Researcher: The site on this colicin/pyocin immunity protein from Lentzea mixes acidic side chains with prolines and other nonpolar groups. How can a nanobody cover the greasy parts without burying charges unpaired?

The target is: MEKLTRAQMIALVNRMLQPGFPEDEDAAALDALTRSTGNPHVSDLVFHPEPGKENMSAEEIVDEALSYRPIEL

The starting nanobody is: QVQLVESGGGLVQAGGSLRLSCAASGSISYIKLMGWYRQAPGKQRELVATINRRGSTRYADSVKGRFTISRDNAKNTVYLQMNSLKPEDTAVYYCRHLIYIGGRTQFYWGQGTQVTVSS

Predicted complex (target, then binder):
Amino acid sequence: MEKLTRAQMIALVNRMLQPGFPEDEDAAALDALTRSTGNPHVSDLVFHPEPGKENMSAEEIVDEALSYRPIEL
Amino acid sequence: QVQLVESGGGLVQAGGSLRLSCAASGSISYIKLMGWYRQAPGKQRELVATINRRGSTRYADSVKGRFTISRDNAKNTVYLQMNSLKPEDTAVYYCRHLIYIGGRTQFYWGQGTQVTVSS
Repeated sequence: MEKLTRAQMIALVNRMLQPGFPEDEDAAALDALTRSTGNPHVSDLVFHPEPGKENMSAEEIVDEALSYRPIEL
Repeated sequence: QVQLVESGGGLVQAGGSLRLSCAASGSISYIKLMGWYRQAPGKQRELVATINRRGSTRYADSVKGRFTISRDNAKNTVYLQMNSLKPEDTAVYYCRHLIYIGGRTQFYWGQGTQVTVSS
């Protein structure tokens, strides 16, 4: 599966939050974002943010997701 | 502009049930996600349950099997049926919805409703 660019990820997050984005495509979109960022918590950044973190732009969400560093052993 | 109003809280004995409601009003284009959160004294506000427009649900582990979220699209209302209540369920319960208004999608909170479960 091909990874999304940063610009593509930002556009995807914006589209997911607009009227007319198919609800049954949310899971596939989140999966693409997870694969492209390596962040298993991207769904929470978008749909279940902690109180006080609800107002991030799509760019901020993507950059937050990209800052994730899984432990490499 | 958008108003979320919770109701249905109160005092109940352990093992009992309550049903919370959250009615959304205002110039709402659509609601992408509906949800319930709670905050117990001295604790952080935590997710209880969410439901999307398609009816797909997510629950906190601590409430699975006891709580059920549902929605009535005609009334823009979400419900939380709480069964087998425990004293540790005591908290202020808030609804939080992801709502599209005026070209923006934002989260909105209700005022909260107190649930107290006595032993």

Modeller: The structures are computed, and every effect on binding is a prediction from the modelled interface, not a measurement. Numbering runs sequentially along each chain, without an antibody scheme. Changes are always in the nanobody, and the residues it contacts are the target's. Each candidate is compared with the parent sequence, the best so far.

Researcher: Take L33Y/R58D/T105N. Leu33 in CDR1 rests on the target's Phe47, Arg58 in CDR2 pairs with Asp44 and hydrogen-bonds to His48, and Thr105 in CDR3 bonds to Leu17's backbone.

Modeller: It is a far poorer predicted binder, with no reliable pose. Aspartate might repel the target's Asp44, though any of the changes could contribute.

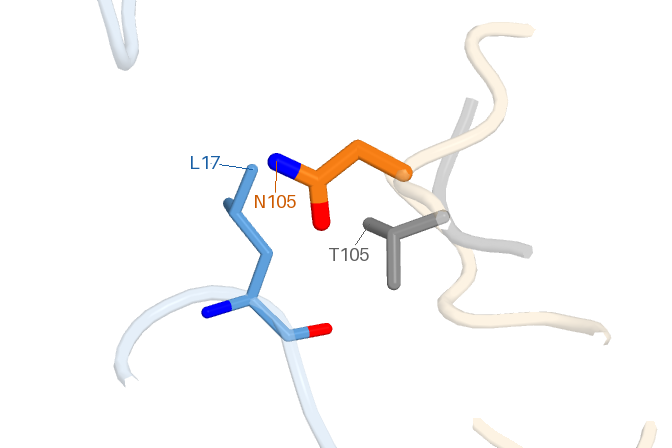
T105N beside the target's Leu17, with the old side chain gray, the new one orange and the target blue. Here and below, any dashes link polar atoms that lie close in one sampled model; the text counts only contacts that most of the models share.

Researcher: What about Y30S/L33V/R96L? Tyr30 in CDR1 lies against Gln18 and Pro19, Leu33 meets Phe47, and Arg96 in CDR3 bonds to Pro49's backbone and salt-bridges Glu54.

Modeller: That makes a much poorer predicted binder, whose placement is uncertain. Leucine can make neither of Arg96's polar links, a plausible cost.

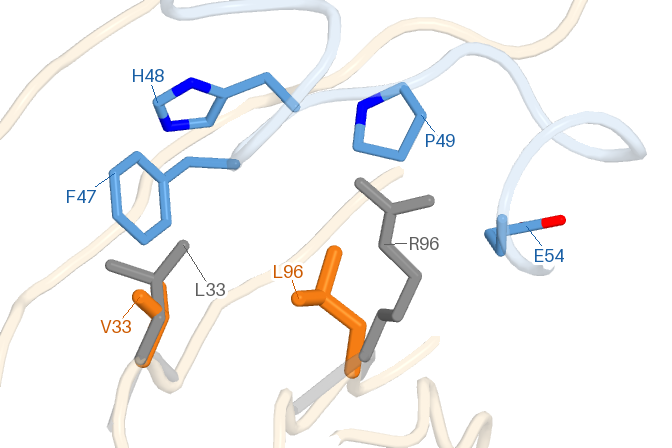
R96L and L33V with the target's Phe47, Pro49 and Glu54.

Researcher: And Y30H/R104S/T105W? Tyr30 and Thr105 hydrogen-bond to the backbone at Gln18 and Leu17 respectively, while Arg104 in CDR3 has no consistent partner.

Modeller: A far poorer predicted binder results. Its contacts are unresolved, but tryptophan may be too bulky for threonine's place.

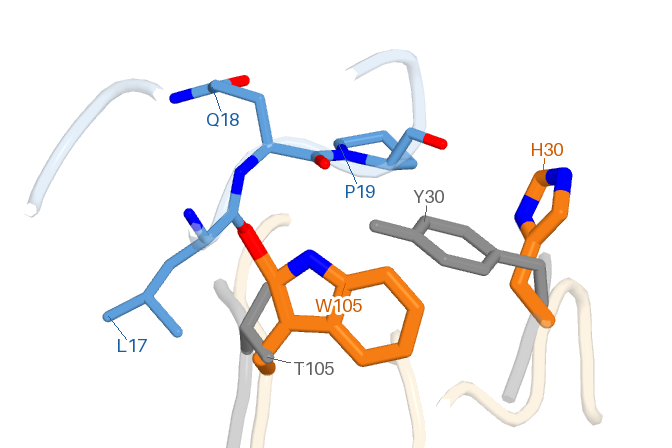
T105W and Y30H near the target's Leu17, Gln18 and Pro19.

Researcher: L98M/G103N/F107S stays within CDR3. Leu98 touches Phe47, Gly103 grazes Gln18, and Phe107 covers Phe47, Pro49 and Glu54.

Modeller: This candidate is a poorer predicted binder and lacks a dependable pose. Serine probably cannot replace the broad nonpolar face of the nanobody's Phe107.

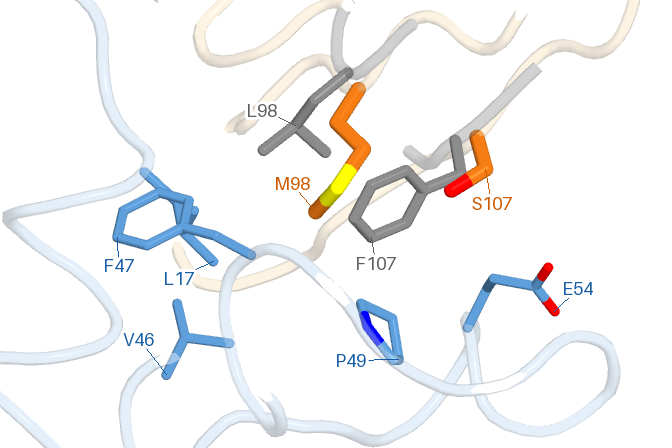
F107S and L98M by the target's Phe47, Pro49 and Glu54.

Researcher: How does Y30M/R53Y/R96N fare? Tyr30 meets Gln18 and Pro19, Arg53 in CDR2 leans on Glu23, and Arg96 holds Pro49 and Glu54.

Modeller: It comes out a far poorer predicted binder, with no clear placement. Asparagine, short and neutral, cannot keep the salt bridge, which may contribute.

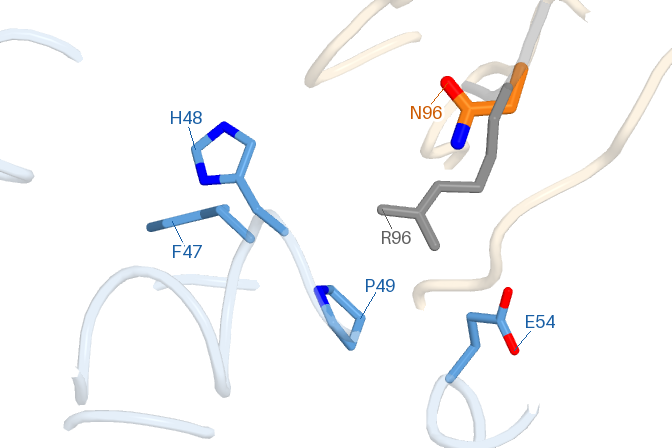
R96N among the target's Phe47, His48, Pro49 and Glu54.

Researcher: Consider Y30I/R53S/T105W, where Tyr30 contacts Gln18 and Pro19, Arg53 contacts Glu23, and Thr105 contacts Leu17.

Modeller: This too is a much poorer predicted binder, and its geometry is doubtful. Trading threonine's hydroxyl for a large ring is again suspect, though not isolated.

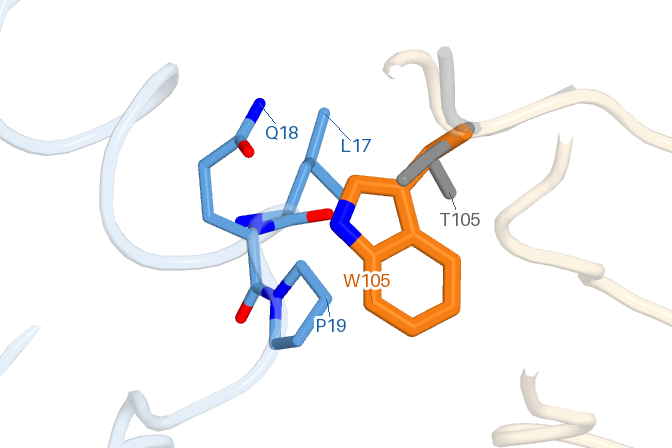
T105W alongside the target's Leu17, Gln18 and Pro19.

Researcher: What of R54D/R96K/Y100N? The nanobody's Arg54 in CDR2 touches Asp24, Arg96 pairs with the target's Glu54, and Tyr100 in CDR3 rests on Pro19.

Modeller: It is a far poorer predicted binder, without a trustworthy pose. Lysine keeps the charge but not arginine's hydrogen-bonding geometry, and the new aspartate may repel the target's Asp24.

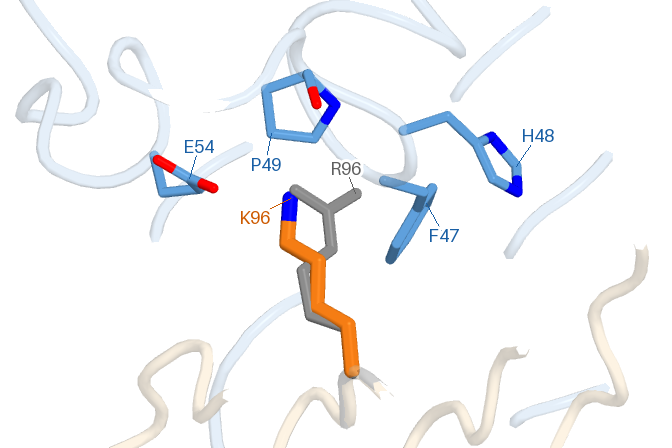
R96K with the target's Phe47, His48, Pro49 and Glu54.

Researcher: And Y30L/N52S/R53G? Tyr30 bonds to Gln18's backbone and covers Pro19. In CDR2, Asn52 grazes Glu23 and Arg53 leans on it.

Modeller: This is a better predicted binder and becomes the parent sequence. Ser52 hydrogen-bonds to Glu23, while Leu30 only brushes Pro19 and Gly53 only brushes Glu23. The pose shifts: the nanobody's Lys32 gains Leu17 and Gln18's backbone, and its Tyr37 bonds to His48, but the salt bridges to Asp26 and Asp44 and the contact with Asp24 go. Smaller side chains may let the loops settle differently.

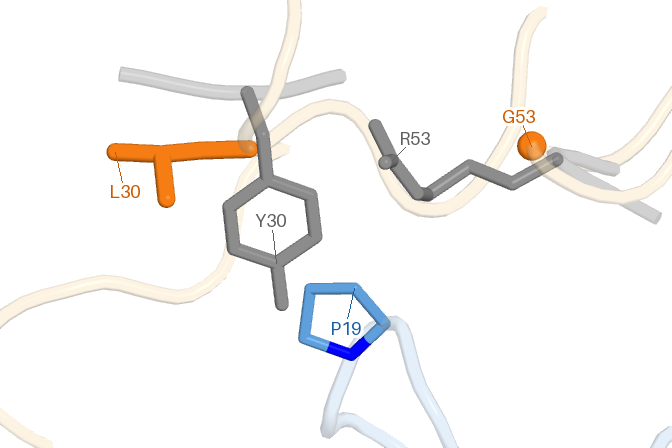
Y30L and R53G with the target's Pro19.

Researcher: From that parent, take G53H/S56K/T105S. Gly53 and Ser56 in CDR2 border Glu23, and Thr105 now touches Leu17 and bonds to Asn55 and Met56.

Modeller: The result is a far poorer predicted binder with unresolved contacts. Larger residues may crowd CDR2, and serine lacks the methyl group that threonine can offer Leu17.

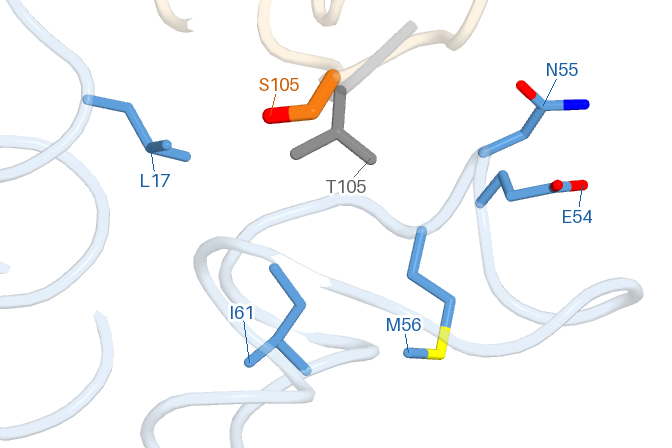
T105S near the target's Leu17, Asn55 and Met56.

Researcher: What about L30I/R96F/Y100W? Leu30 skims Pro19, Arg96 links Pro49 and Glu54, and Tyr100 now bonds to Asn14 and lies along Leu17 and Gln18.

Modeller: Together they give a much poorer predicted binder that cannot be placed reliably. Losing arginine's charge and tyrosine's hydroxyl probably matters.

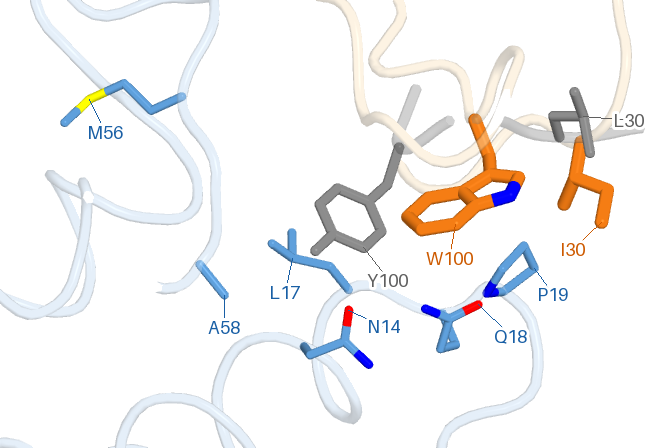
Y100W and L30I with the target's Asn14, Leu17, Gln18 and Pro19.

Researcher: And K32Q/R96H/F107I? Lys32 in CDR1 bonds to the backbone of Met16 and Gln18 and touches Phe47. Arg96 and Phe107 both meet Pro49 and Glu54.

Modeller: That is a far poorer predicted binder, of uncertain pose. It gives up positive charge and an aromatic ring that seem suited to this acidic, partly greasy surface.

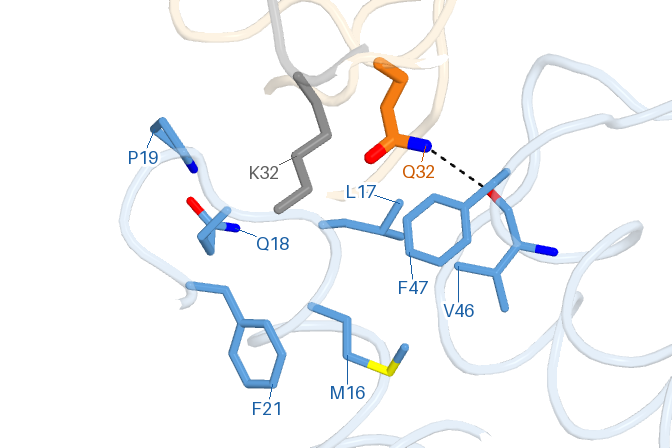
K32Q among the target's Met16, Leu17, Gln18 and Phe47.

Researcher: Consider T50Y/R104Y/T105I. Thr50 in CDR2 grazes His48, Arg104 now pairs with Glu60, and both Arg104 and Thr105 engage Asn55 and Met56.

Modeller: A much poorer predicted binder emerges, with no settled placement. Tyrosine cannot replace the salt bridge to Glu60, and the other new ring may crowd His48.

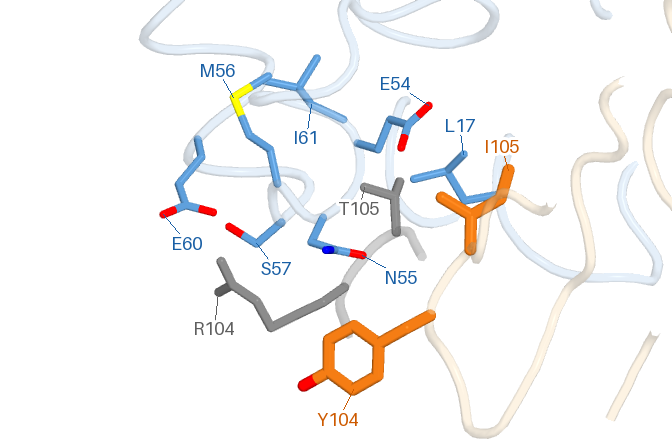
T105I and R104Y by the target's Leu17, Asn55, Met56 and Glu60.

Researcher: R54K/S56G/R58N stays within CDR2. Arg54 and Ser56 both touch Glu23, and Arg58 has no stable partner in this parent.

Modeller: It is a better predicted binder and takes over as the parent sequence. Lys54 lies against Gly20 and Glu23, Gly56 hardly reaches Glu23, and Asn58 remains unengaged. The loop may fit more easily while staying positive near Glu23, but the contacts do not clearly explain the gain.

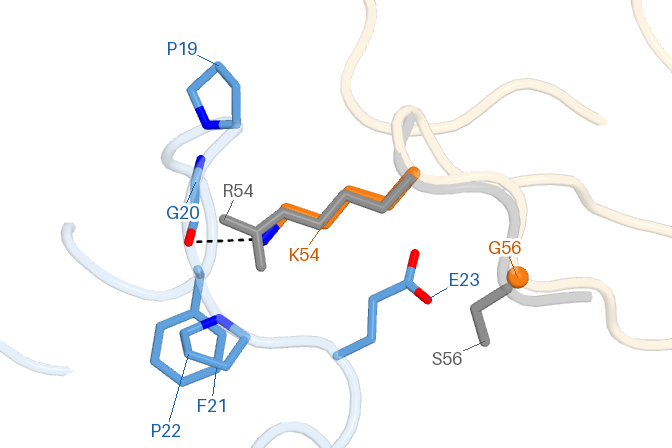
R54K and S56G beside the target's Gly20 and Glu23.

Researcher: How does S52F/K54R/N58R fare? Ser52 hydrogen-bonds to Glu23, Lys54 meets Gly20 and Glu23, and Asn58 is free.

Modeller: This one is a poorer predicted binder. Phe52 reaches Glu23, Phe47 and His48, Arg54 bonds to Glu23 through its own backbone, and Arg58 regains Asp44 and His48. The serine hydrogen bond and Tyr100's contact with Gln18 disappear, but with so much gained, the cause is unclear.

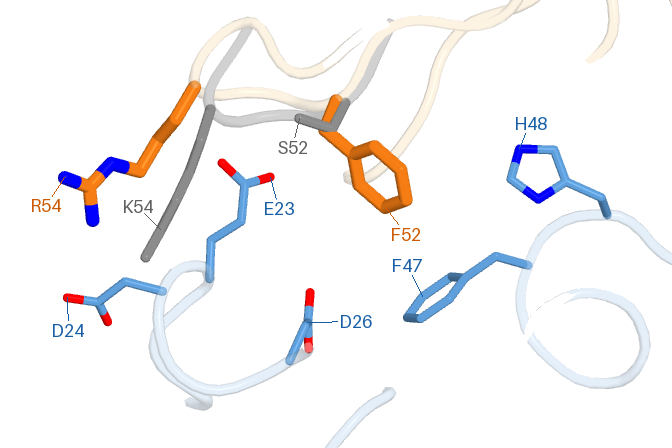
K54R and S52F with the target's Glu23, Phe47 and His48.

Researcher: And L98K/Y100V/G103S? Leu98 sits on Phe47, Tyr100 spans Asn14, Leu17 and Gln18, and Gly103 skims Met56 through Ala58.

Modeller: It makes a far poorer predicted binder, with no credible pose. Lysine may bury a charge against Phe47, and valine lacks tyrosine's reach.

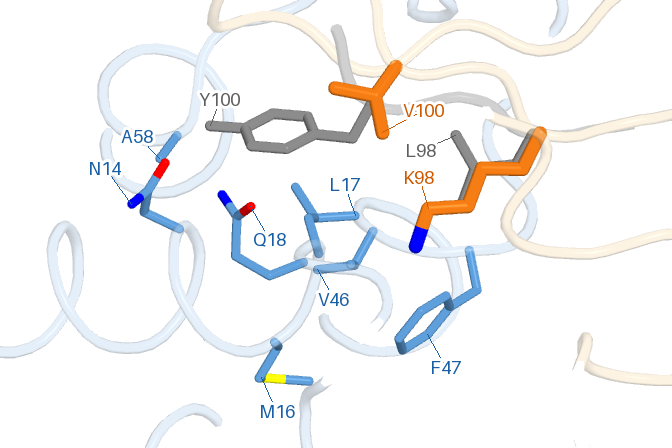
L98K and Y100V near the target's Asn14, Leu17, Gln18 and Phe47.

Researcher: Take K32Y/K54E/T105W. Lys32 bonds to the backbone at Met16 and Gln18, Lys54 adjoins Glu23, and Thr105 meets Leu17 and Met56.

Modeller: The candidate is a much poorer predicted binder, its contacts undetermined. Removing both lysines and adding an acid near Glu23 probably hurts, and tryptophan may again be too large.

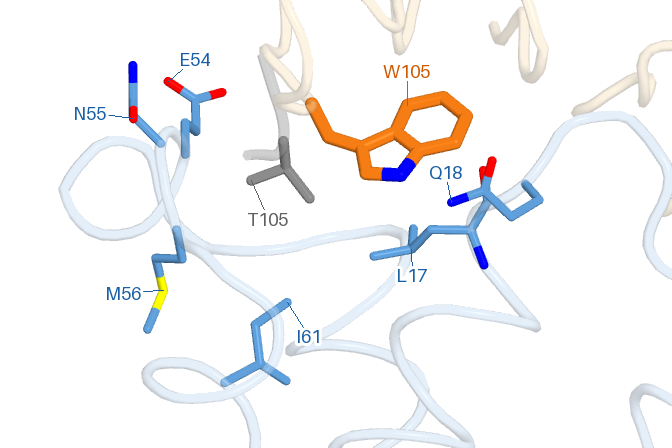
T105W among the target's Leu17, Asn55 and Met56.

Researcher: What about L30W/S52F/N58R? Leu30 and Asn58 make no lasting contact, and Ser52 bonds to Glu23.

Modeller: That gives a better predicted binder, the new parent sequence. Trp30 covers Leu17, Gln18 and Pro19, Phe52 lies against Glu23 and Phe47, and Arg58 salt-bridges Asp44 and touches His48. As the pose shifts, Lys32 trades Leu17 for Asp26, Tyr37 leaves His48 to join the nanobody's Arg45 on Pro51, and Lys54 leaves Gly20.

S52F/N58R also appears in the poorer candidate with Leu30 and Arg54, so the difference lies in Trp30, Lys54 or both. Tryptophan's broad packing is a plausible reason.

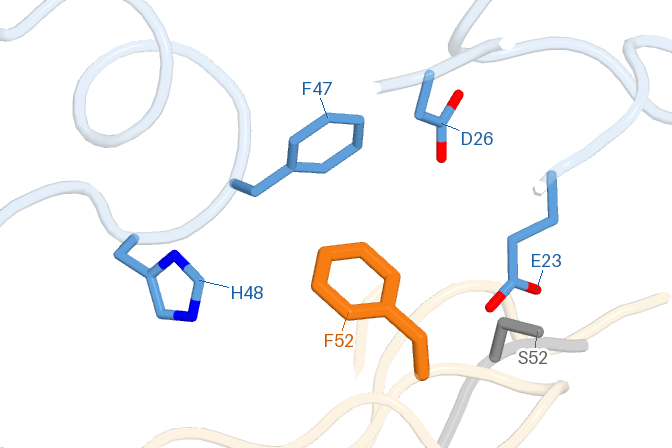
S52F with the target's Glu23, Asp26, Phe47 and His48.

Researcher: And G53A/Y100K/F107G? Gly53's backbone bonds to Glu23, Tyr100 rests on Pro19, and Phe107 covers Phe47, Pro49 and Glu54.

Modeller: It is a far poorer predicted binder, lacking a reliable pose. Removing both rings probably leaves nonpolar target surface uncovered.

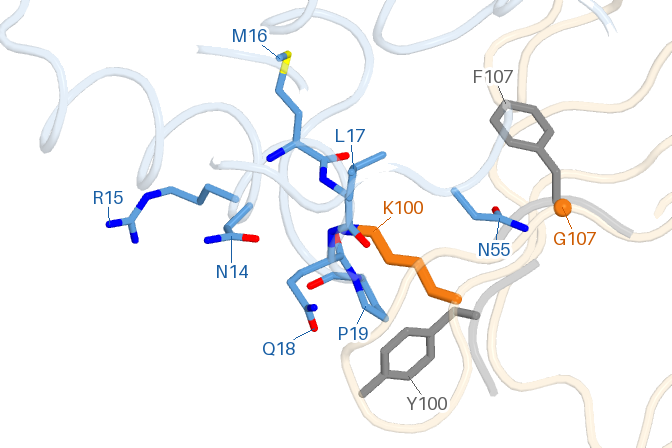
F107G and Y100K with the target's Leu17, Pro19 and Asn55.

Researcher: Which design is best overall?

Modeller: The one carrying Y30W/N52F/R53G/R54K/S56G relative to the start. It is a far better predicted binder than the starting nanobody, with a confidently modelled interface.

Its sequence is: QVQLVESGGGLVQAGGSLRLSCAASGSISWIKLMGWYRQAPGKQRELVATIFGKGGTRYADSVKGRFTISRDNAKNTVYLQMNSLKPEDTAVYYCRHLIYIGGRTQFYWGQGTQVTVSS

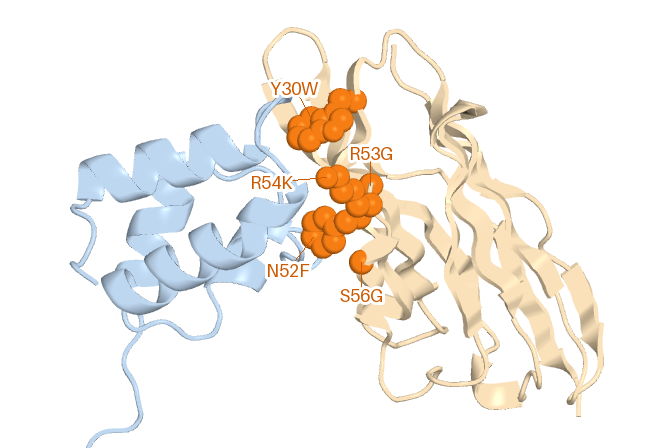
The final complex, with the target pale blue, the nanobody pale orange and side chains that differ from the start as orange spheres.

Researcher: So what does this target want from a binder?

Modeller: The predictions favor nonpolar cover for the target's Phe47, from the nanobody's Leu33, Phe52, Leu98 and Phe107, and aromatic rings on its prolines: Trp30 and Tyr100 on Pro19, and framework Trp109 on Pro51. Around these, they favor positive side chains, with Lys32, Arg58 and Arg96 pairing with the target's Asp26, Asp44 and Glu54 respectively. Lys32, Arg96 and the compact Thr105 also hydrogen-bond to the target's backbone, while Gly53 and Lys54 offer their own backbone to Glu23.

Because the changes come in groups, single positions are judged by inference. Position 30 and much of CDR2 accept changes in the right combination. The predictions argue against adding acids to CDR2, putting bulk at 105, disturbing the leucines at 33 and 98 or the rings at 100 and 107, and replacing Lys32 or Arg96.